The target is a YbaB/EbfC DNA-binding family protein from Micromonosporaceae, or possibly one domain of it. The binding site is a mostly helical surface of alanine, leucine and aromatic side chains, interspersed with charged ones.

Target sequence: MWSDEAALDAAARRLDDWEAGFADRAQRARSLAARMRKLTGTAQSPDRSITATVDSSGRLLDLRLDESTRQHSAAQTARQVLATTRAAHADLLRQVTDATRDTLGDDPAGQAVIDAYRPGPGGTGA

Starting sequence of the 63-residue, three-helix binder: MEENEELAKILIIIMEVDLDDIKSHMSPKELAELFGDESDVEEALEAIRERMKELIVKFLRNQ

A model of the two together, with the target as the first chain:
Amino acid sequence: MWSDEAALDAAARRLDDWEAGFADRAQRARSLAARMRKLTGTAQSPDRSITATVDSSGRLLDLRLDESTRQHSAAQTARQVLATTRAAHADLLRQVTDATRDTLGDDPAGQAVIDAYRPGPGGTGA
Amino acid sequence: MEENEELAKILIIIMEVDLDDIKSHMSPKELAELFGDESDVEEALEAIRERMKELIVKFLRNQ
């Protein structure tokens, strides 16, 4: 009885503190979401024959192949496309990192958002 | 509509981090004095989580 009521009182105090700051954090989250929607990641292959662009969800938006790629096998071109697309995702992650730090700061919440955009275990990070 | 999806994702991430912070910053003295059983702590944390979710839903409805 006593410990149950005291536990609920302590939880209520913690929740009141969280609520008091919620509006500000929610507005910052809205600002971050708006910035993230506008981001694209882009990269070129080392010889600049391939350019890949990805949107904020990681979808491939554009892929440009220079005529010089005709001098490579289809398999070699496919590998270069995949590598260039991974580099475009890395560029997106850098921009997400900057935007998140600008809006949420360097605290654990900001790091958790950045981690949510990191490639999964099947990618280069596994 | 896509705006709300990204916003909801970010708010849920923030909520989860904030809940972990609350758990980790409850002092050992406060825990020892207030909780006689680990199930009481879990109940308190679940109540906090449910209220946080209500506030997030309310915020999202007003956007």

Nothing here is measured in a laboratory: all structures and effects on binding are computed. Each design makes substitutions in the template, the best binder so far, and is compared with it.

## Design 1: I10L and L45T

The I10L/L45T variant is predicted to bind about as strongly as the template, which is retained. In helix 1, leucine keeps the isoleucine's contacts with target A29, L32 and A33 and adds V113, so either side chain appears to suit this nonpolar patch. Position 45, in helix 3, makes no stable target contact before or after.

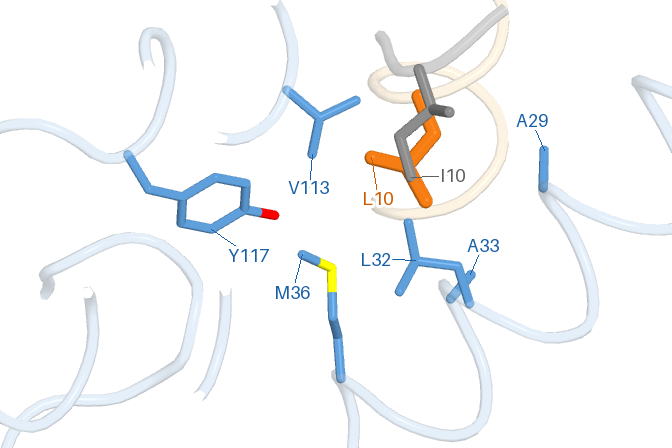
I10L near target A29, L32, A33 and V113, with the old side chain gray, the new one orange and target residues blue. Only one of the repeated predictions is pictured each time, with dashes for its possible hydrogen bonds; the description keeps to bonds found in a majority of the models.

## Design 2: E6I

For E6I, the prediction is that binding goes up. The helix 1 glutamate lies against target A33 and hydrogen-bonds to Y117. Isoleucine gives up that bond but contacts A33, M36 and R37, suggesting that nonpolar packing is worth more here. This design becomes the template.

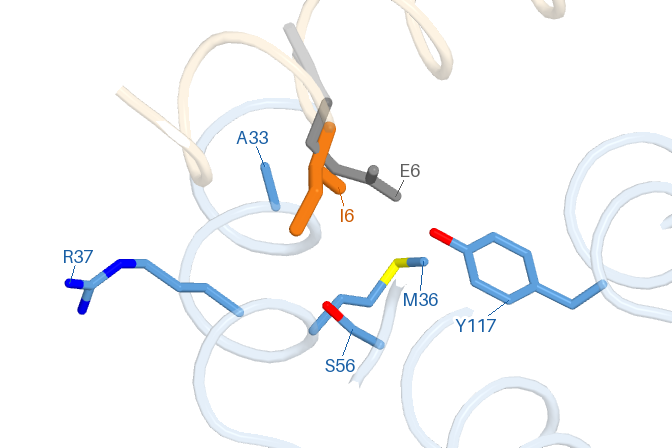
E6I near target A33, M36, R37 and Y117.

## Design 3: D18M

After D18M, the modelled binder holds the target about as tightly as the template does. The helix 1 aspartate hydrogen-bonds to target W18 and forms a salt bridge with R25, whereas methionine packs against W18, F22 and R25. The trade of polar for nonpolar contacts appears even, and the template stays.

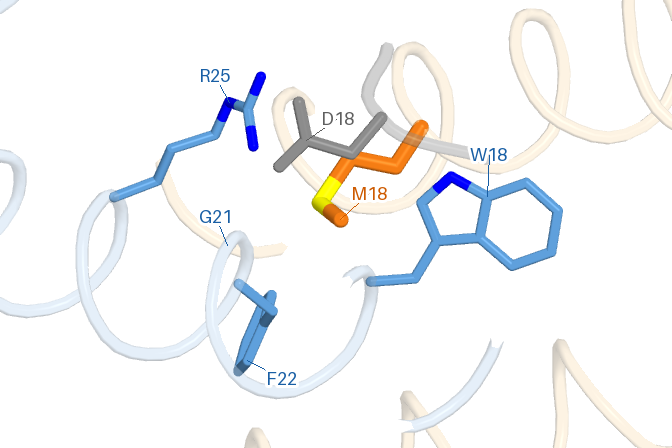
D18M near target W18, F22 and R25.

## Design 4: L11E and I14S

Predicted binding is severely impaired by L11E with I14S. In the template's first helix, L11 rests on target A26 and A29, while I14 grazes R25, A29, L104 and A109. The variant cannot be placed reliably on the target. A charge and a small polar group probably suit this largely nonpolar surface poorly, though their effects cannot be separated.

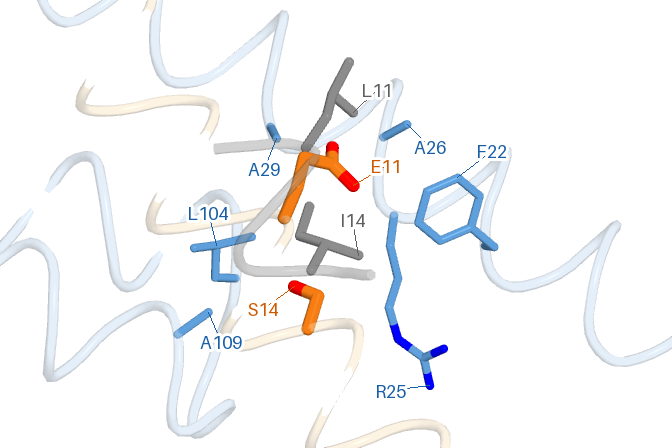
L11E and I14S near target R25, A26, A29, L104 and A109.

## Design 5: E3R and M52D

The E3R/M52D variant is expected to bind far more weakly than the template, and no reliable complex emerges. Binder E3, in helix 1, normally contacts target A33, A34 and R37, and M52, in helix 3, meets target W18. Arginine may be repelled by R37, and aspartate would put a charge against an aromatic ring; either could be responsible.

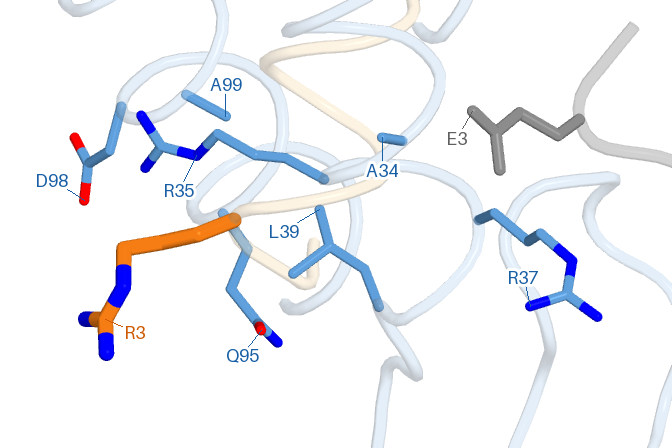
E3R, laid onto the earlier design's pose, near target A34, R35 and R37.

## Design 6: D18M and M52F

With D18M and M52F, computed binding rises. Binder M18 replaces the aspartate's polar bonds with packing against target G21, F22 and R25. F52 keeps the methionine's contact with target W18 and adds F22. Because D18M alone is neutral, the gain probably comes from the new aromatic ring, perhaps in cooperation with M18. Both substitutions enter the template.

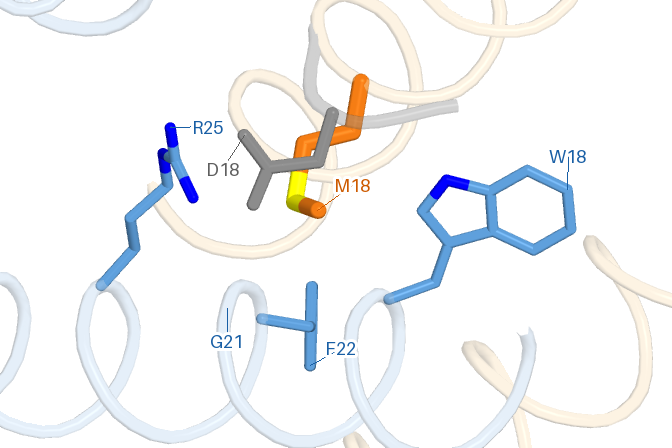
D18M near target W18, G21, F22 and R25.

## Design 7: L34H and F52A

After L34H and F52A, the predicted hold on the target is much looser than the template's. In helix 2, L34 packs against target A11, L15 and W18, whereas histidine only brushes L8 and A11. Alanine at 52 still meets target W18 but loses F22. Both substitutions reduce nonpolar packing, which plausibly explains their joint cost.

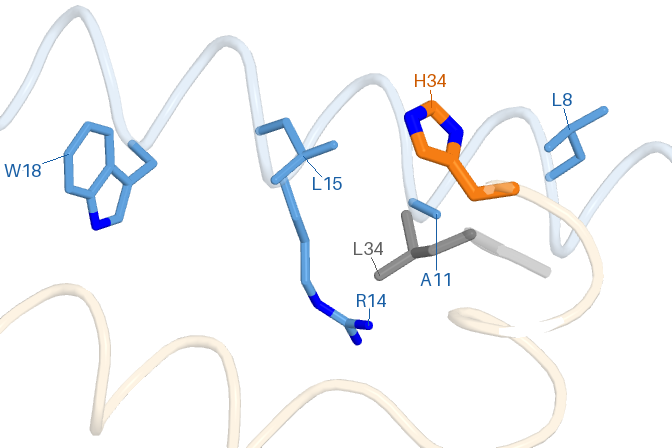
L34H near target L8, A11, L15 and W18.

## Design 8: E3D and I13R

The E3D/I13R variant is impaired in predicted binding. The shorter aspartate exchanges packing on target A33, A34 and R37 for a backbone hydrogen bond with R37. Further along helix 1, I13 contacts target A112 and V113, but arginine retains only A112. Either loss of packing may contribute.

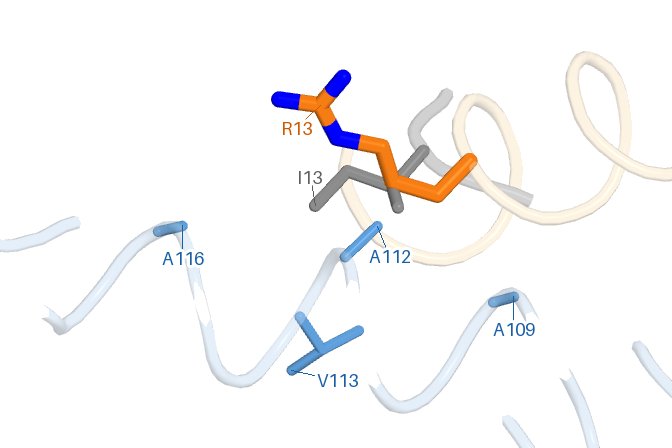
I13R near target A112 and V113.

## Design 9: I56V and K58N

The I56V/K58N variant is predicted to bind more strongly than the template, and replaces it. Both positions are in helix 3. Valine contacts target F22 as isoleucine does, and neither residue at 58 engages the target steadily, so the local contacts do not explain the gain. Elsewhere, binder D21 gains a hydrogen bond to target W18, and binder H25 gains contacts with R14 and W18, hinting at a small shift in fit.

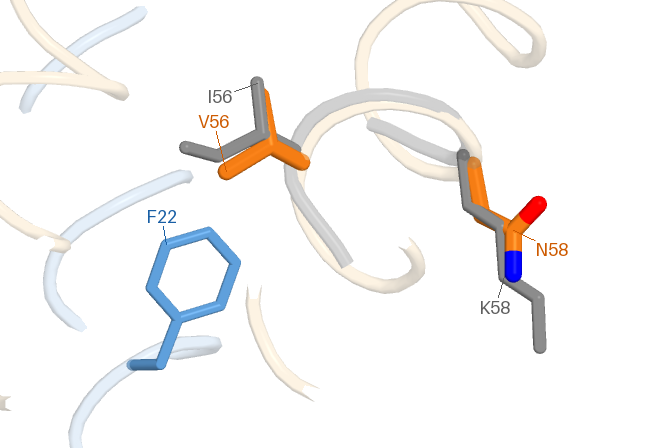
I56V and K58N, shown with target F22.

## Design 10: E3D and F52I

For E3D with F52I, the calculation has binding going down. D3 again keeps only a backbone hydrogen bond with target R37. In the template, F52 contacts target W18, E19 and F22, while isoleucine makes no lasting contact. The branched side chain seems unable to cover the same surface, although E3D may share the cost.

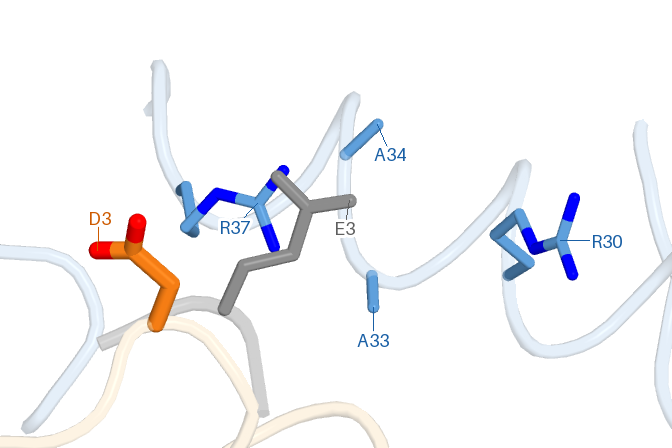
E3D near target A33, A34 and R37.

## Design 11: I48Y and Q63E

After I48Y and Q63E, the binder is expected to hold on far more loosely than the template. In helix 3, tyrosine keeps the isoleucine's contact with target L15 and adds a hydrogen bond to E19. At the C-terminus, glutamate adds a salt bridge with target R30, which glutamine merely rests against. These gains do not explain the outcome. Contacts lost elsewhere, including binder M18 with target R25 and binder E30 with target R14, suggest a disturbed fit.

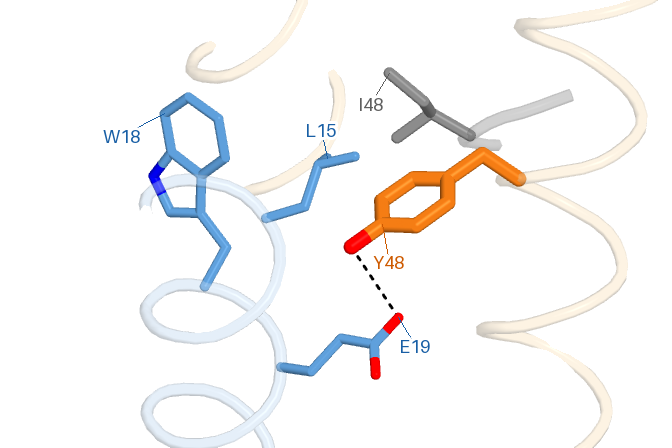
I48Y near target L15, W18 and E19.

## Design 12: M18F and E30N

Modelled binding is strongly impaired in the M18F/E30N variant. Binder M18 spans target W18, G21, F22 and R25, whereas phenylalanine contacts L15 and W18 instead. In helix 2, asparagine loses the glutamate's salt bridge with target R14 and touches only A7. A poorly accommodated ring, the missing charge or both could account for the drop.

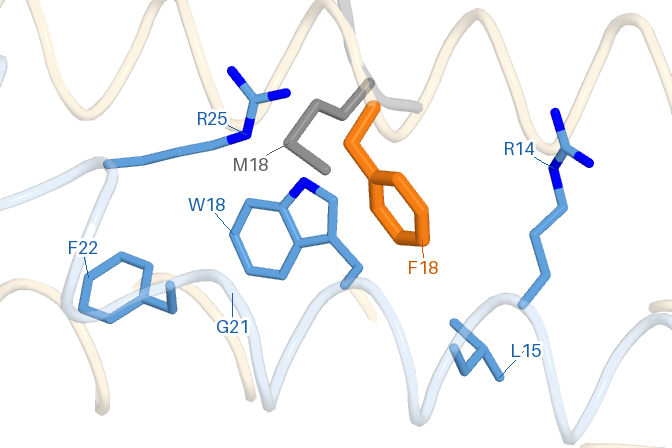
M18F near target L15, W18, G21, F22 and R25.

## Design 13: M26W and L55N

The M26W/L55N variant appears, in the prediction, to bind much more weakly than the template. In the loop after helix 1, tryptophan extends the methionine's contact with target W18 to R14 and L15, but binder D21 and H25 lose their hydrogen bonds to the target. In helix 3, asparagine gives up the leucine's packing against target E19 and F22. Added bulk and lost nonpolar contact are both plausible causes.

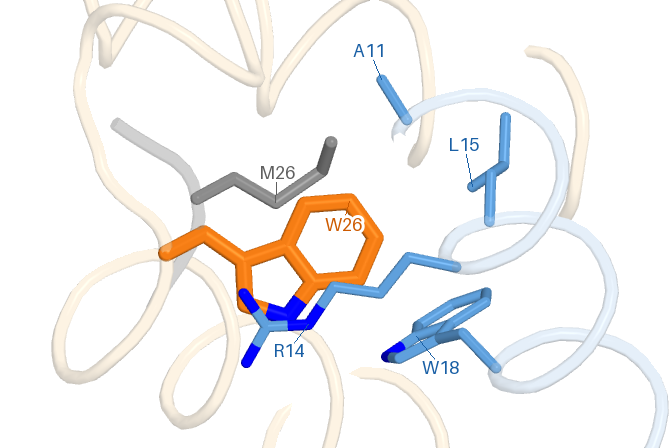
M26W near target R14, L15 and W18.

## Design 14: I6W and F52H

With I6W and F52H, computed binding falls sharply, leaving no dependable model of the complex. Tryptophan may be too large for the space I6 occupies against target A33, M36 and R37. Histidine is smaller and more polar than F52 and may pair less well with target W18 and F22.

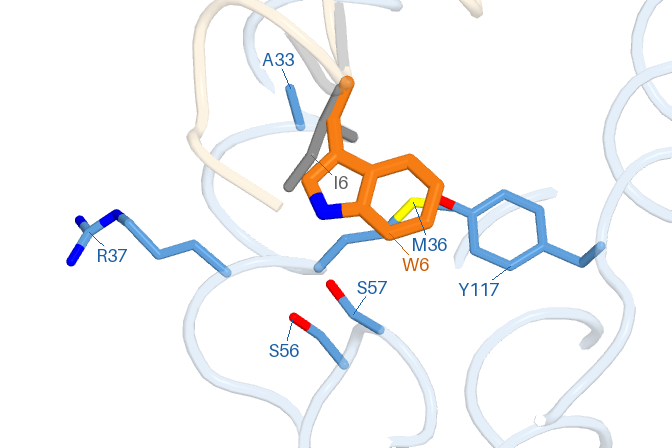
I6W near target A33, M36 and R37.

## Design 15: F52L

After F52L, the predicted grip is looser than the template's. Leucine keeps none of the phenylalanine's stable contacts with target W18, E19 and F22, and binder I14 also loses target F22. This lone substitution suggests that nonpolar character is not enough at 52, and that the ring's size and flat shape matter.

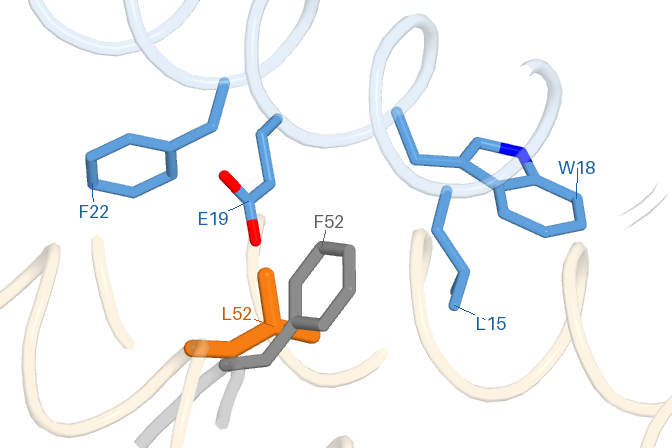
F52L near target W18, E19 and F22.

## Design 16: D21E

Predicted binding is impaired by D21E. The helix 1 aspartate hydrogen-bonds to target W18, while the longer glutamate forms a salt bridge with R25 instead. Binder H25 also loses its packing against W18. With charge unchanged, the shorter reach seems better matched to this site.

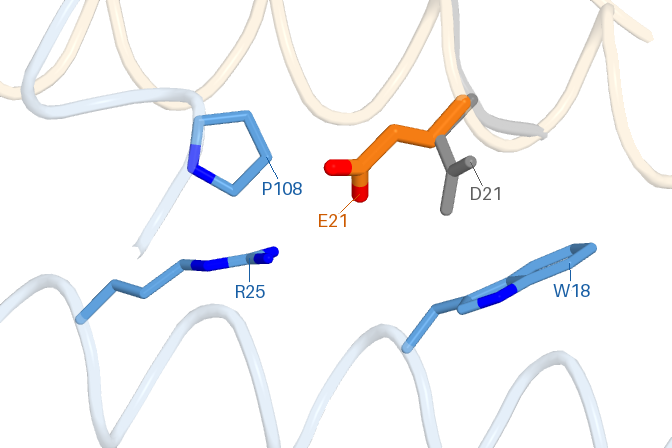
D21E near target W18 and R25.

## Design 17: I22S and F59L

The I22S/F59L variant is expected to bind far less strongly than the template. Serine loses the contact that I22, in helix 1, makes with target W18. In helix 3, F59 lies across target A26, Q27 and R30, whereas leucine makes only a backbone hydrogen bond with R30. The smaller side chains probably leave these surfaces less well covered, though their separate costs are unknown.

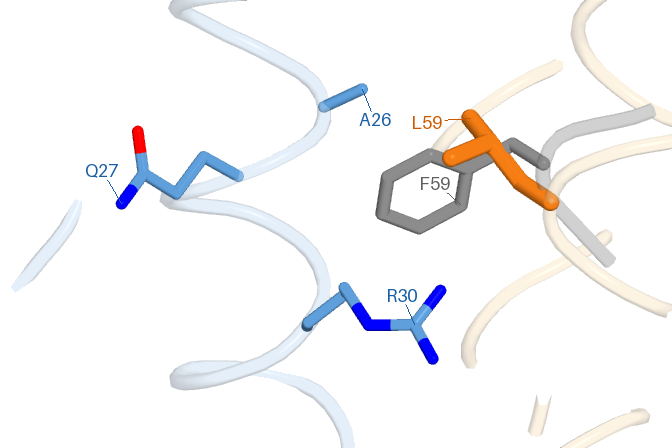
F59L near target A26, Q27 and R30.

## The resulting binder

The best overall is design 9, which carries E6I, D18M, M52F, I56V and K58N. It is predicted to bind far better than the starting binder, with a confidently modelled interface.

Final sequence: MEENEILAKILIIIMEVMLDDIKSHMSPKELAELFGDESDVEEALEAIRERFKELVVNFLRNQ

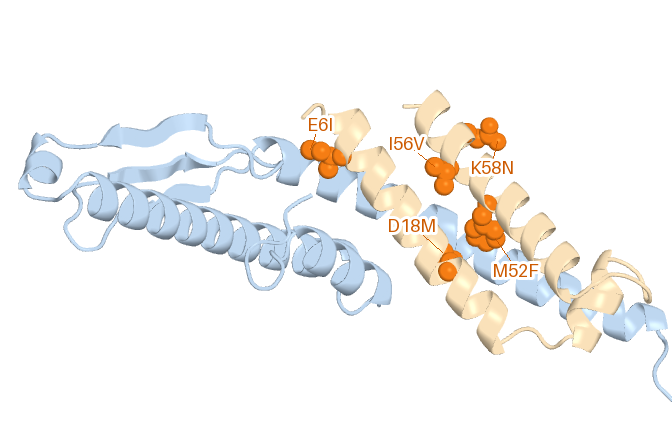
The final complex, with the target pale blue, the binder pale orange and side chains that differ from the start as orange spheres.

## What the target wants

The predictions favor close nonpolar packing around target W18 and F22. Phenylalanine does best among the residues tried at binder position 52, supported by M18, I22, L55 and V56, with L34 and I48 covering target L15 and F59 lying over target A26. Along helix 1, they favor medium-sized nonpolar side chains: isoleucine at 6, isoleucine or leucine at 10, and L11, I13 and I14.

Among the binder's polar positions, the models prefer aspartate to glutamate at 21, where it hydrogen-bonds to target W18. They also support keeping binder E3 beside target R37 and binder E30 beside target R14.

The predictions disfavor shrinking the packing residues or making them polar, and designs with bulky rings at 6, 18, 26 or 48 fare poorly. Most of these cautions rest on paired substitutions, so only the preferences for I6, D21 and F52 are isolated. An added salt bridge or hydrogen bond does not ensure better predicted binding when existing contacts are lost.